# Helical contacts around a tryptophan: a minibinder for an Aquitalea DUF4054 protein

A bulky tryptophan stood on the helix running through the binding site of the target, a DUF4054 domain-containing protein from Aquitalea. Acidic, basic and nonpolar side chains surrounded it, facing a 65-residue, three-helix minibinder. All structures and binding changes described here were computed from a model's assessment of each interface, and none was measured.

Target sequence, possibly a single domain: MNKPLNTNLALRRTVDHYALRAHLVLDTARHQAMTINQAGELDCYLETAWQGACRAFKSPPVKLGQAKATMITLLGQCYTESDTMIVTEDQWHALREGVNCADGVWLRLPAGMLLATM

Starting binder: DDDDDEFDKMAAKAIKISDKWLKEYFSPEEVEEYSRGKRRMVKNAKKNGNRDWIYFLIFFNLILL

This is the structural model for those sequences.
């Protein structure tokens, strides 16, 4: 029953940090080209939620998978000279739905199960 | 420097783990496009010194494996 509380808090704080970063990246991408580093932070949040959902729920939610597919397209079409990506309106909406879905995944992941594996 | 070698090793491991999960759901072509993008993300993070999100991805993969 005794779990390392500092490790659990560190994981939650890190997830909250990258949730915030993902939302900020997404808001910025409405008005500016997304940088490759911003894409990395956004993808990190989507990827960790994706992997958590695959392990805990047997499959990721559809909208999270659609956002991952959008990230694949954006990263595969990176503009090498500028390391920036233009996010179309349709892509932006798919990413926003995916980030919101990722928030839901992290709320549904059993904290005891994740923390027990730590 | 020595930190860059360790970072590259850990980043490659994280990419390999990510690819494993992706190929359950995406075509080989899609997985390869993503891998190219991830390698570019890692290279950019090294250049700009903003590596924290890669360390989190690695940490997450180690904890859940």
């Amino acid at each position: 029953m005794n779990k390392p509380l500092n490790t659990n808090l560190a994981l939650r704080r890190t997830v909250d940090h990258y949730a915030l970063r993902a939302h900020l990246v997404l808001d910025t991408a409405r008005h500016q080209a997304m940088t490759i580093n911003q894409a990395g932070e956004l993808d990190c949040y989507l990827e960790t939620a994706w992997q958590g959902a695959c392990r805990a729920f047997k499959s990721p939610p559809v909208k999270l998978g659609q956002a991952k597919a959008t990230m694949i397209t954006l990263l595969g079409q990176c503009y090498t000279e500028s390391d920036t990506m233009i996010v179309t309106e349709d892509q932006w909406h798919a990413l926003r739905e995916g980030v919101n879905c990722a928030d839901g995944v992290w709320l549904r992941l059993p904290a005891g199960m994740l923390l027990a594996t730590m | 420097d020595d930190d860059d070698d360790e970072f590259d090793k850990m980043a490659a491991k994280a990419i390999k783990i990510s690819d494993k999960w992706l190929k359950e759901y995406f075509s080989p072509e899609e997985v390869e496009e993503y891998s190219r993008g991830k390698r570019r993300m890692v290279k950019n993070a090294k250049k700009n010194g903003n590596r924290d999100w890669i360390y989190f991805l690695i940490f997450f993969n180690l904890i859940l494996l």

Initially, binder Tyr25 and Phe26 rested against that tryptophan, target Trp50, while the binder's third helix stretched from target Tyr18 to Leu114. Each variant was built on and compared with the baseline, the best design up to that point. Mutations always refer to the binder.

## 1. Positions 30 and 65

Glu30→Asp with Leu65→Phe left predicted binding essentially unchanged. The terminal phenylalanine lay against target Gln51 and Arg55, where leucine had only grazed Arg55. However, the shorter Asp30 drew back from target Ile72, and binder Leu64 lost its hold on target Arg55 and Leu114. Gains and losses may have cancelled, and the baseline stayed.

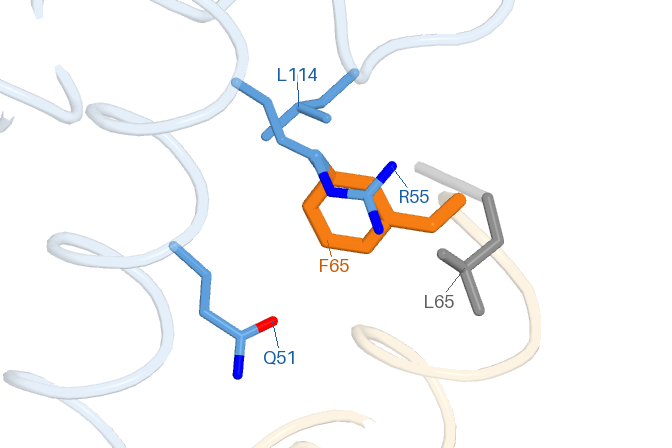
Leu65→Phe beside target Gln51, Arg55 and Leu114, with the old side chain gray, the new one orange and target residues blue. Only one of the repeated predictions is pictured each time, with dashes for its possible hydrogen bonds; the text follows the consensus of the predictions, so the two can differ.

## 2. Position 41

Met41→Phe improved the modelled interface. In the second helix, methionine had touched target Ile36, Gly40 and Leu75; the ring instead covered Asn37, Gly40, Glu41 and Cys44. Glycine leaves the helix backbone exposed, which probably suited a flat aromatic face. This variant became the baseline.

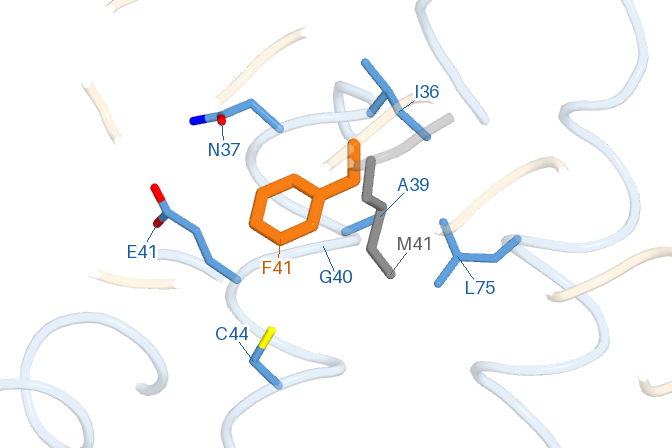
Met41→Phe near target Asn37, Gly40, Glu41 and Cys44.

## 3. Positions 26, 59 and 60

Combining Phe26→Asn, Phe59→Leu and Phe60→Leu sharply reduced predicted binding. Phe26 had contacted target Trp50, Ala69 and Ile72, Phe60 had met Thr48, Gly52 and Trp106, and Phe59 had only brushed Leu11. The variant could not be placed reliably, so its contacts are unknown. Loss of nonpolar surface in separate patches was a plausible cause, and it was discarded.

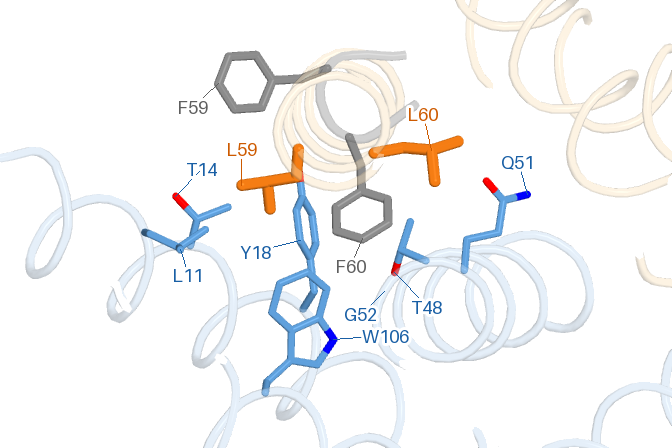
Phe60→Leu and Phe59→Leu with target Leu11, Thr48, Gly52 and Trp106.

## 4. Positions 30, 44 and 65

With Glu30→Gln, Asn44→Ser and Leu65→Phe, predicted binding was improved. Ser44 hydrogen-bonded to target Asn37, whereas asparagine had skimmed Ile36. Phe65 extended beyond target Arg55 to Gly52 and Met113, and Gln30 remained marginal at Ile72. All three were carried forward, although this comparison could not divide the credit.

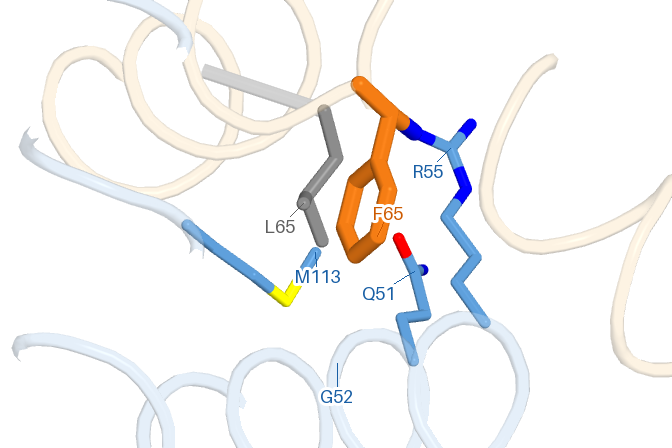
Leu65→Phe among target Gln51, Gly52, Arg55 and Met113.

## 5. Positions 26 and 60

The modelled interface deteriorated after Phe26→Leu and Phe60→Tyr. Leu26 retained target Ile72 but lost Ala69. Tyr60 kept Trp106 while giving up Thr48, Gly52 and Leu109, perhaps because its hydroxyl fitted poorly in this largely nonpolar patch. Both phenylalanines were retained.

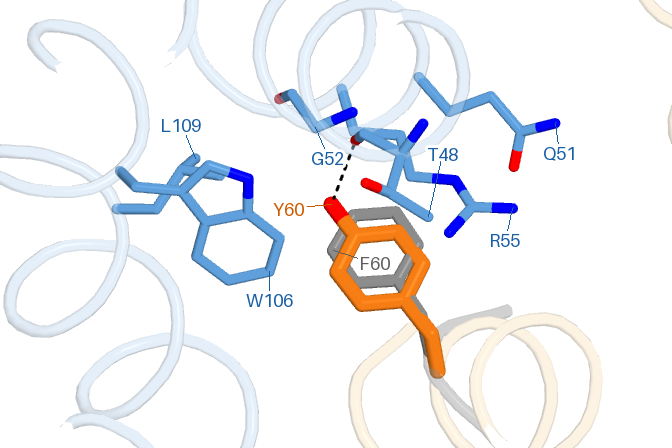
Phe60→Tyr near target Thr48, Gly52, Trp106 and Leu109.

## 6. Positions 52, 64 and 65

Asp52→Leu, Leu64→Lys and Phe65→Met together reduced predicted binding. Asp52 had hydrogen-bonded to target Tyr18 and formed a salt bridge with Arg21, and leucine preserved neither interaction. Lys64 left target Leu114 for the likewise positive Arg55, while Met65 found no stable partner. Any of these could have contributed, and none was kept.

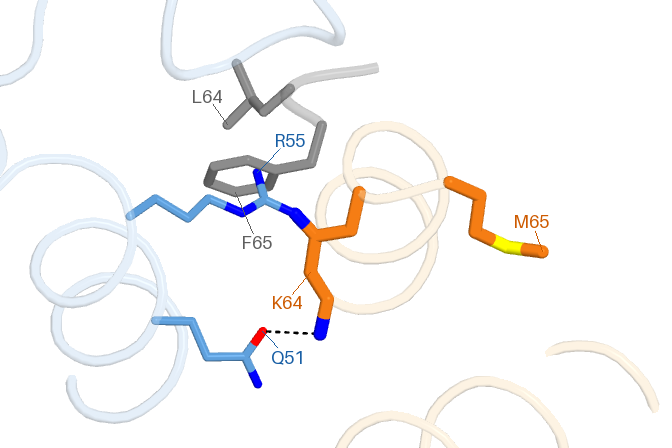
Leu64→Lys and Phe65→Met near target Gln51 and Arg55, with the old binder superimposed on the new pose.

## 7. Positions 34, 48 and 52

Predicted binding fell with Tyr34→Trp, Asn48→Thr and Asp52→Gly. Trp34 touched target Lys68 and Ile72 but lacked tyrosine's hydrogen bonds to Asp43 and Lys68. Gly52 kept the backbone bond to target Tyr18 without the salt bridge, and position 48 stayed peripheral. The lost polar pairings offered a likely explanation, and the baseline stood.

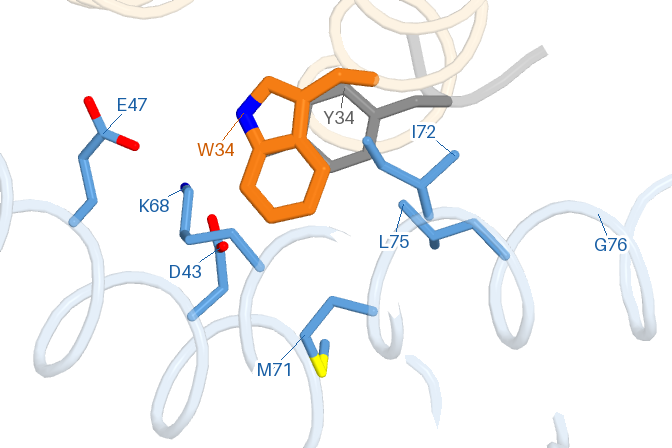
Tyr34→Trp beside target Asp43, Lys68, Ile72 and Leu75.

## 8. Positions 34, 40 and 48

Tyr34→Trp, Arg40→Lys and Asn48→Thr gave a poorer modelled interface. Here Trp34 bonded to target Asp43, though not to Lys68. Lys40 exchanged arginine's contact with target Thr80 for Glu81 and bonded to the Cys78 backbone, while Thr48 hardly reached Asn37. These mixed changes identified no clear cause, and the variant was dropped.

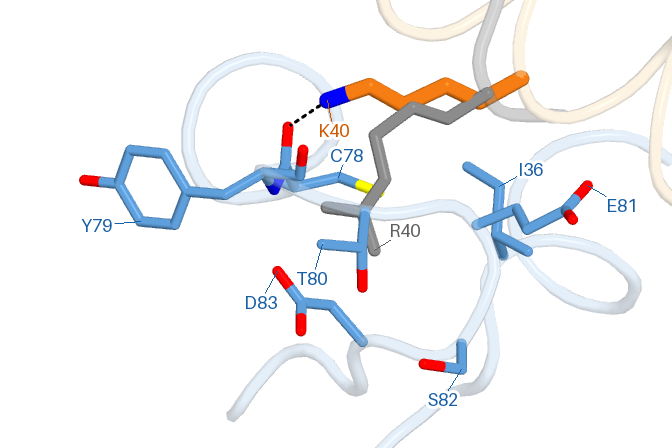
Arg40→Lys near target Ile36, Cys78, Thr80 and Glu81.

## 9. Positions 63 and 65

The pair Ile63→Thr and Phe65→Ala reduced predicted binding. Thr63 traded contact with target Met118 for a hydrogen bond to the Thr117 backbone. Ala65 was too small to span target Gly52, Arg55 and Met113, a loss the new bond apparently could not offset. Neither mutation was adopted.

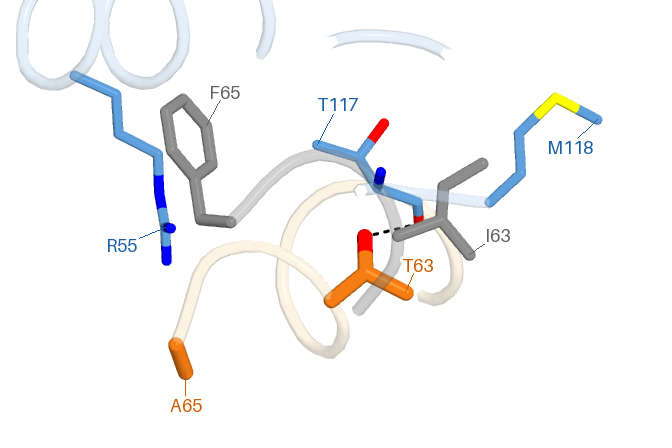
Phe65→Ala and Ile63→Thr near target Arg55, Thr117 and Met118, with the old binder overlaid on the new pose.

## 10. Positions 52 and 56

Under Asp52→Val and Phe56→Leu, the modelled interface deteriorated severely. Val52 still touched target Tyr18 but could not pair with Arg21. Phe56 had bridged target Tyr18, Thr48 and Trp106, whereas leucine scarcely reached Tyr18. Removing a salt bridge and a ring one helical turn apart probably loosened the third helix's grip, and the baseline remained.

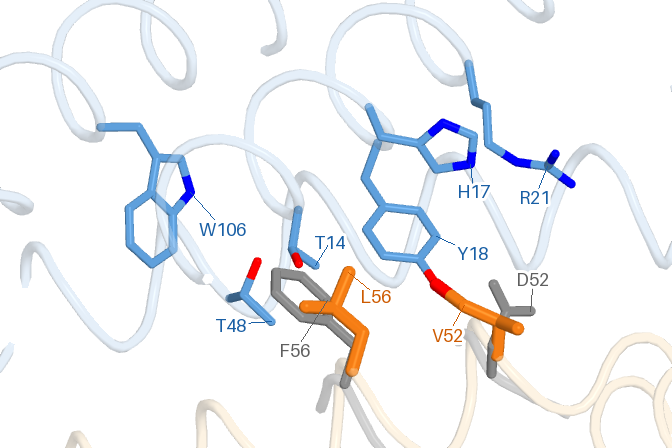
Asp52→Val and Phe56→Leu among target Tyr18, Arg21, Thr48 and Trp106.

## 11. Positions 18 and 63

Predicted binding was reduced by Ser18→Ile with Ile63→Leu. In the first helix, serine's hydrogen bond to target Glu47 gave way to a nonpolar contact, an unfavorable exchange beside a carboxylate. Leu63 also sat more loosely against target Met118. Their separate effects were unresolved, and both were set aside.

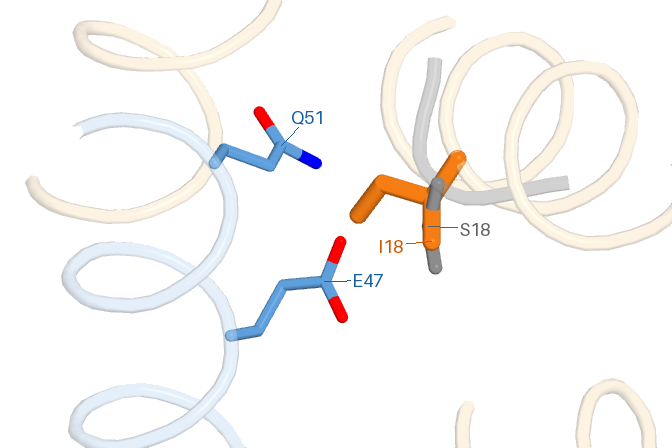
Ser18→Ile beside target Glu47 and Gln51.

## 12. Position 65

Phe65→Asn alone worsened the modelled interface. Asparagine lost target Gly52 and Met113 and only grazed Arg55, which also slipped away from binder Trp21. This isolated change supported a role for the broad terminal ring on this baseline, and Phe65 stayed.

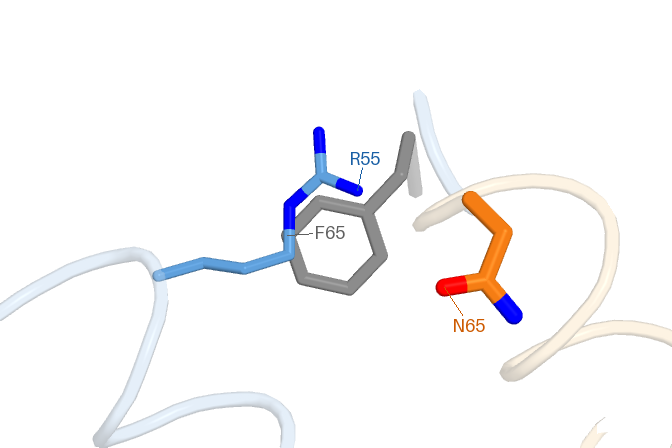
Phe65→Asn near target Arg55, with the old binder superimposed on the new pose.

## 13. Positions 41, 44 and 52

Phe41→Met, Ser44→Lys and Asp52→Tyr caused a large drop in predicted binding. Met41 abandoned target Asn37 and Cys44 for Ala39 and Leu75. Lys44 gained a salt bridge to target Asp83 at the expense of the Asn37 hydrogen bond, and Tyr52 lost the bridge to Arg21. Reversing the mutation of variant 2 probably contributed, and the set was rejected.

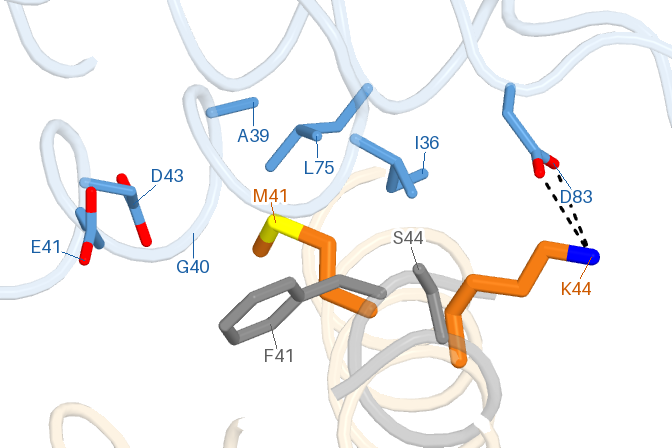
Phe41→Met and Ser44→Lys near target Ile36, Gly40, Leu75 and Asp83.

## 14. Positions 38 and 63

Lys38→Met with Ile63→Tyr raised predicted binding. Lys38 had paired with target Asp43 but also lay close to the positive Lys68; methionine rested against Asp43 and Leu75. Tyr63 lost target Met118 and made no lasting contact. Relief of charge repulsion may have outweighed the lost salt bridge, though neither mutation was tested alone. Both entered the baseline, in which binder Tyr34 no longer bonded to Lys68.

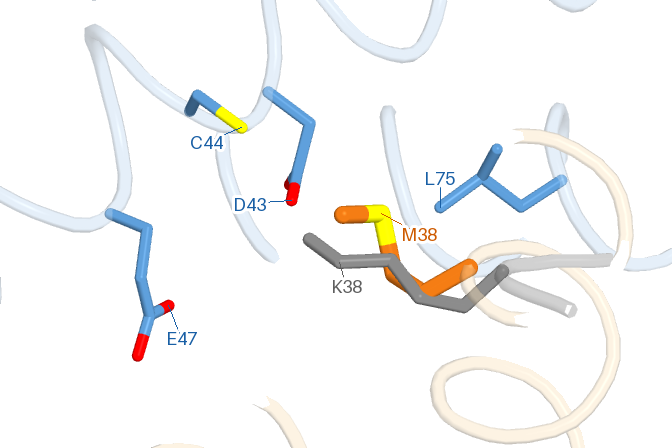
Lys38→Met beside target Asp43 and Leu75.

## 15. Positions 34 and 64

The modelled interface improved with Tyr34→Trp and Leu64→Ile. Trp34 preserved the hydrogen bond to target Asp43 and the contact with Ile72, exchanging Leu75 for Glu47. Ile64 settled against target Leu114, which leucine had only skimmed. Unlike in variants 7 and 8, tryptophan had no Lys68 bond to forfeit, although the accompanying mutations also differed. Both changes were carried forward.

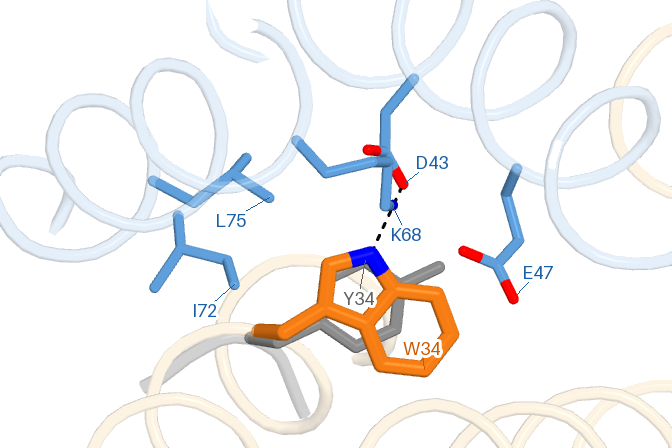
Tyr34→Trp among target Asp43, Glu47, Ile72 and Leu75.

## 16. Positions 21 and 48

Trp21→Arg and Asn48→Thr made little difference to predicted binding. Arginine maintained tryptophan's contacts with target Gln51 and Cys54, presumably through its long aliphatic stem, but replaced close contact with Arg55 by a nearby like charge. Thr48 stayed at the fringe of target Asn37. The baseline was kept.

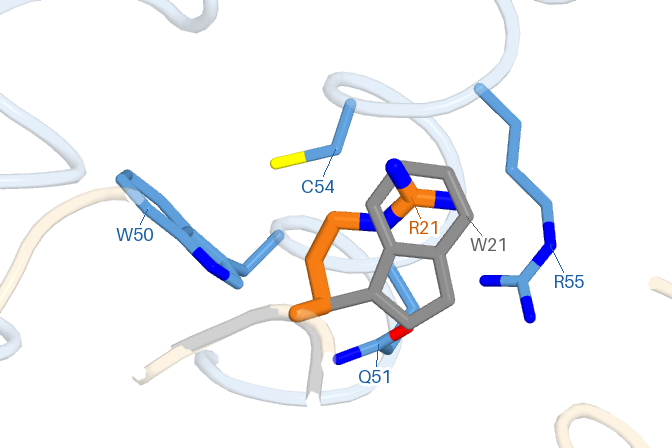
Trp21→Arg near target Gln51, Cys54 and Arg55.

## 17. Positions 21, 40 and 52

Trp21→Arg, Arg40→Lys and Asp52→Gly greatly reduced predicted binding. Arg21 again touched target Gln51 and Cys54. Lys40 spread along the target's loop but lost the hydrogen bond to the Cys78 backbone, and Gly52 forfeited the salt bridge to target Arg21. Since the first mutation had been tolerated in variant 16, suspicion fell on the other two. The baseline held.

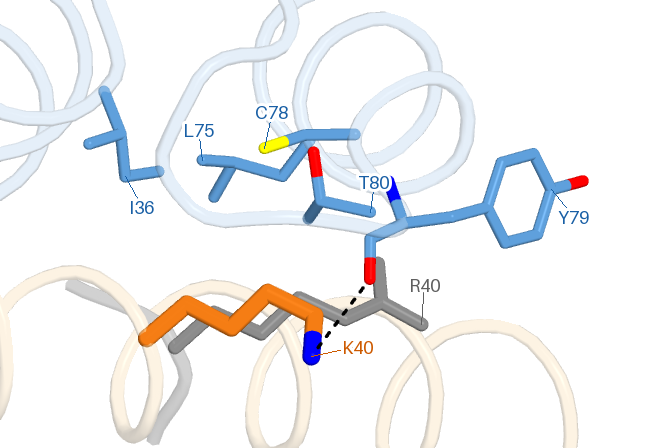
Arg40→Lys beside target Ile36, Cys78, Tyr79 and Thr80.

## What the target asks of a binder

Variant 15 was the best design overall, with a confidently modelled interface and predicted binding far above that of the start.

Final binder: DDDDDEFDKMAAKAIKISDKWLKEYFSPEQVEEWSRGMRRFVKSAKKNGNRDWIYFLIFFNLYIF

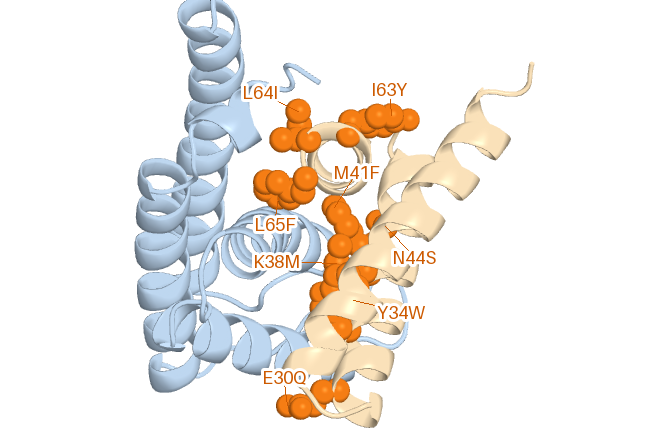
The final complex, with the target pale blue, the binder pale orange and side chains that differ from the start as orange spheres.

The predictions favored broad aromatic contacts, most directly binder Phe41 over target Gly40 and Cys44, and Phe65 across target Gly52, Arg55 and Met113. Combined mutations also argued for Phe26 near target Trp50 and Ile72, Phe56 between Tyr18 and Thr48, and Phe60 against Trp106. Binder Trp53, never varied, lay against target Tyr18 and Cys44.

Among polar contacts, the predictions favored an acid at binder position 52, facing target Arg21: every variant lacking it fared worse, though each carried other mutations. The best design also placed small hydrogen-bonding serines at 18 and 44, opposite target Glu47 and Asn37, and Arg40 against the Cys78 backbone. Trp34, uncharged Met38 and nonpolar Ile64 were favored in combinations, with tryptophan apparently depending on context.

The changes to avoid, according to the predictions, were shrinking the contacting rings at 26, 41, 56, 60 and 65, removing the charge at 52 and, less certainly, adding a hydroxyl at 60 or placing a positive charge near target Lys68.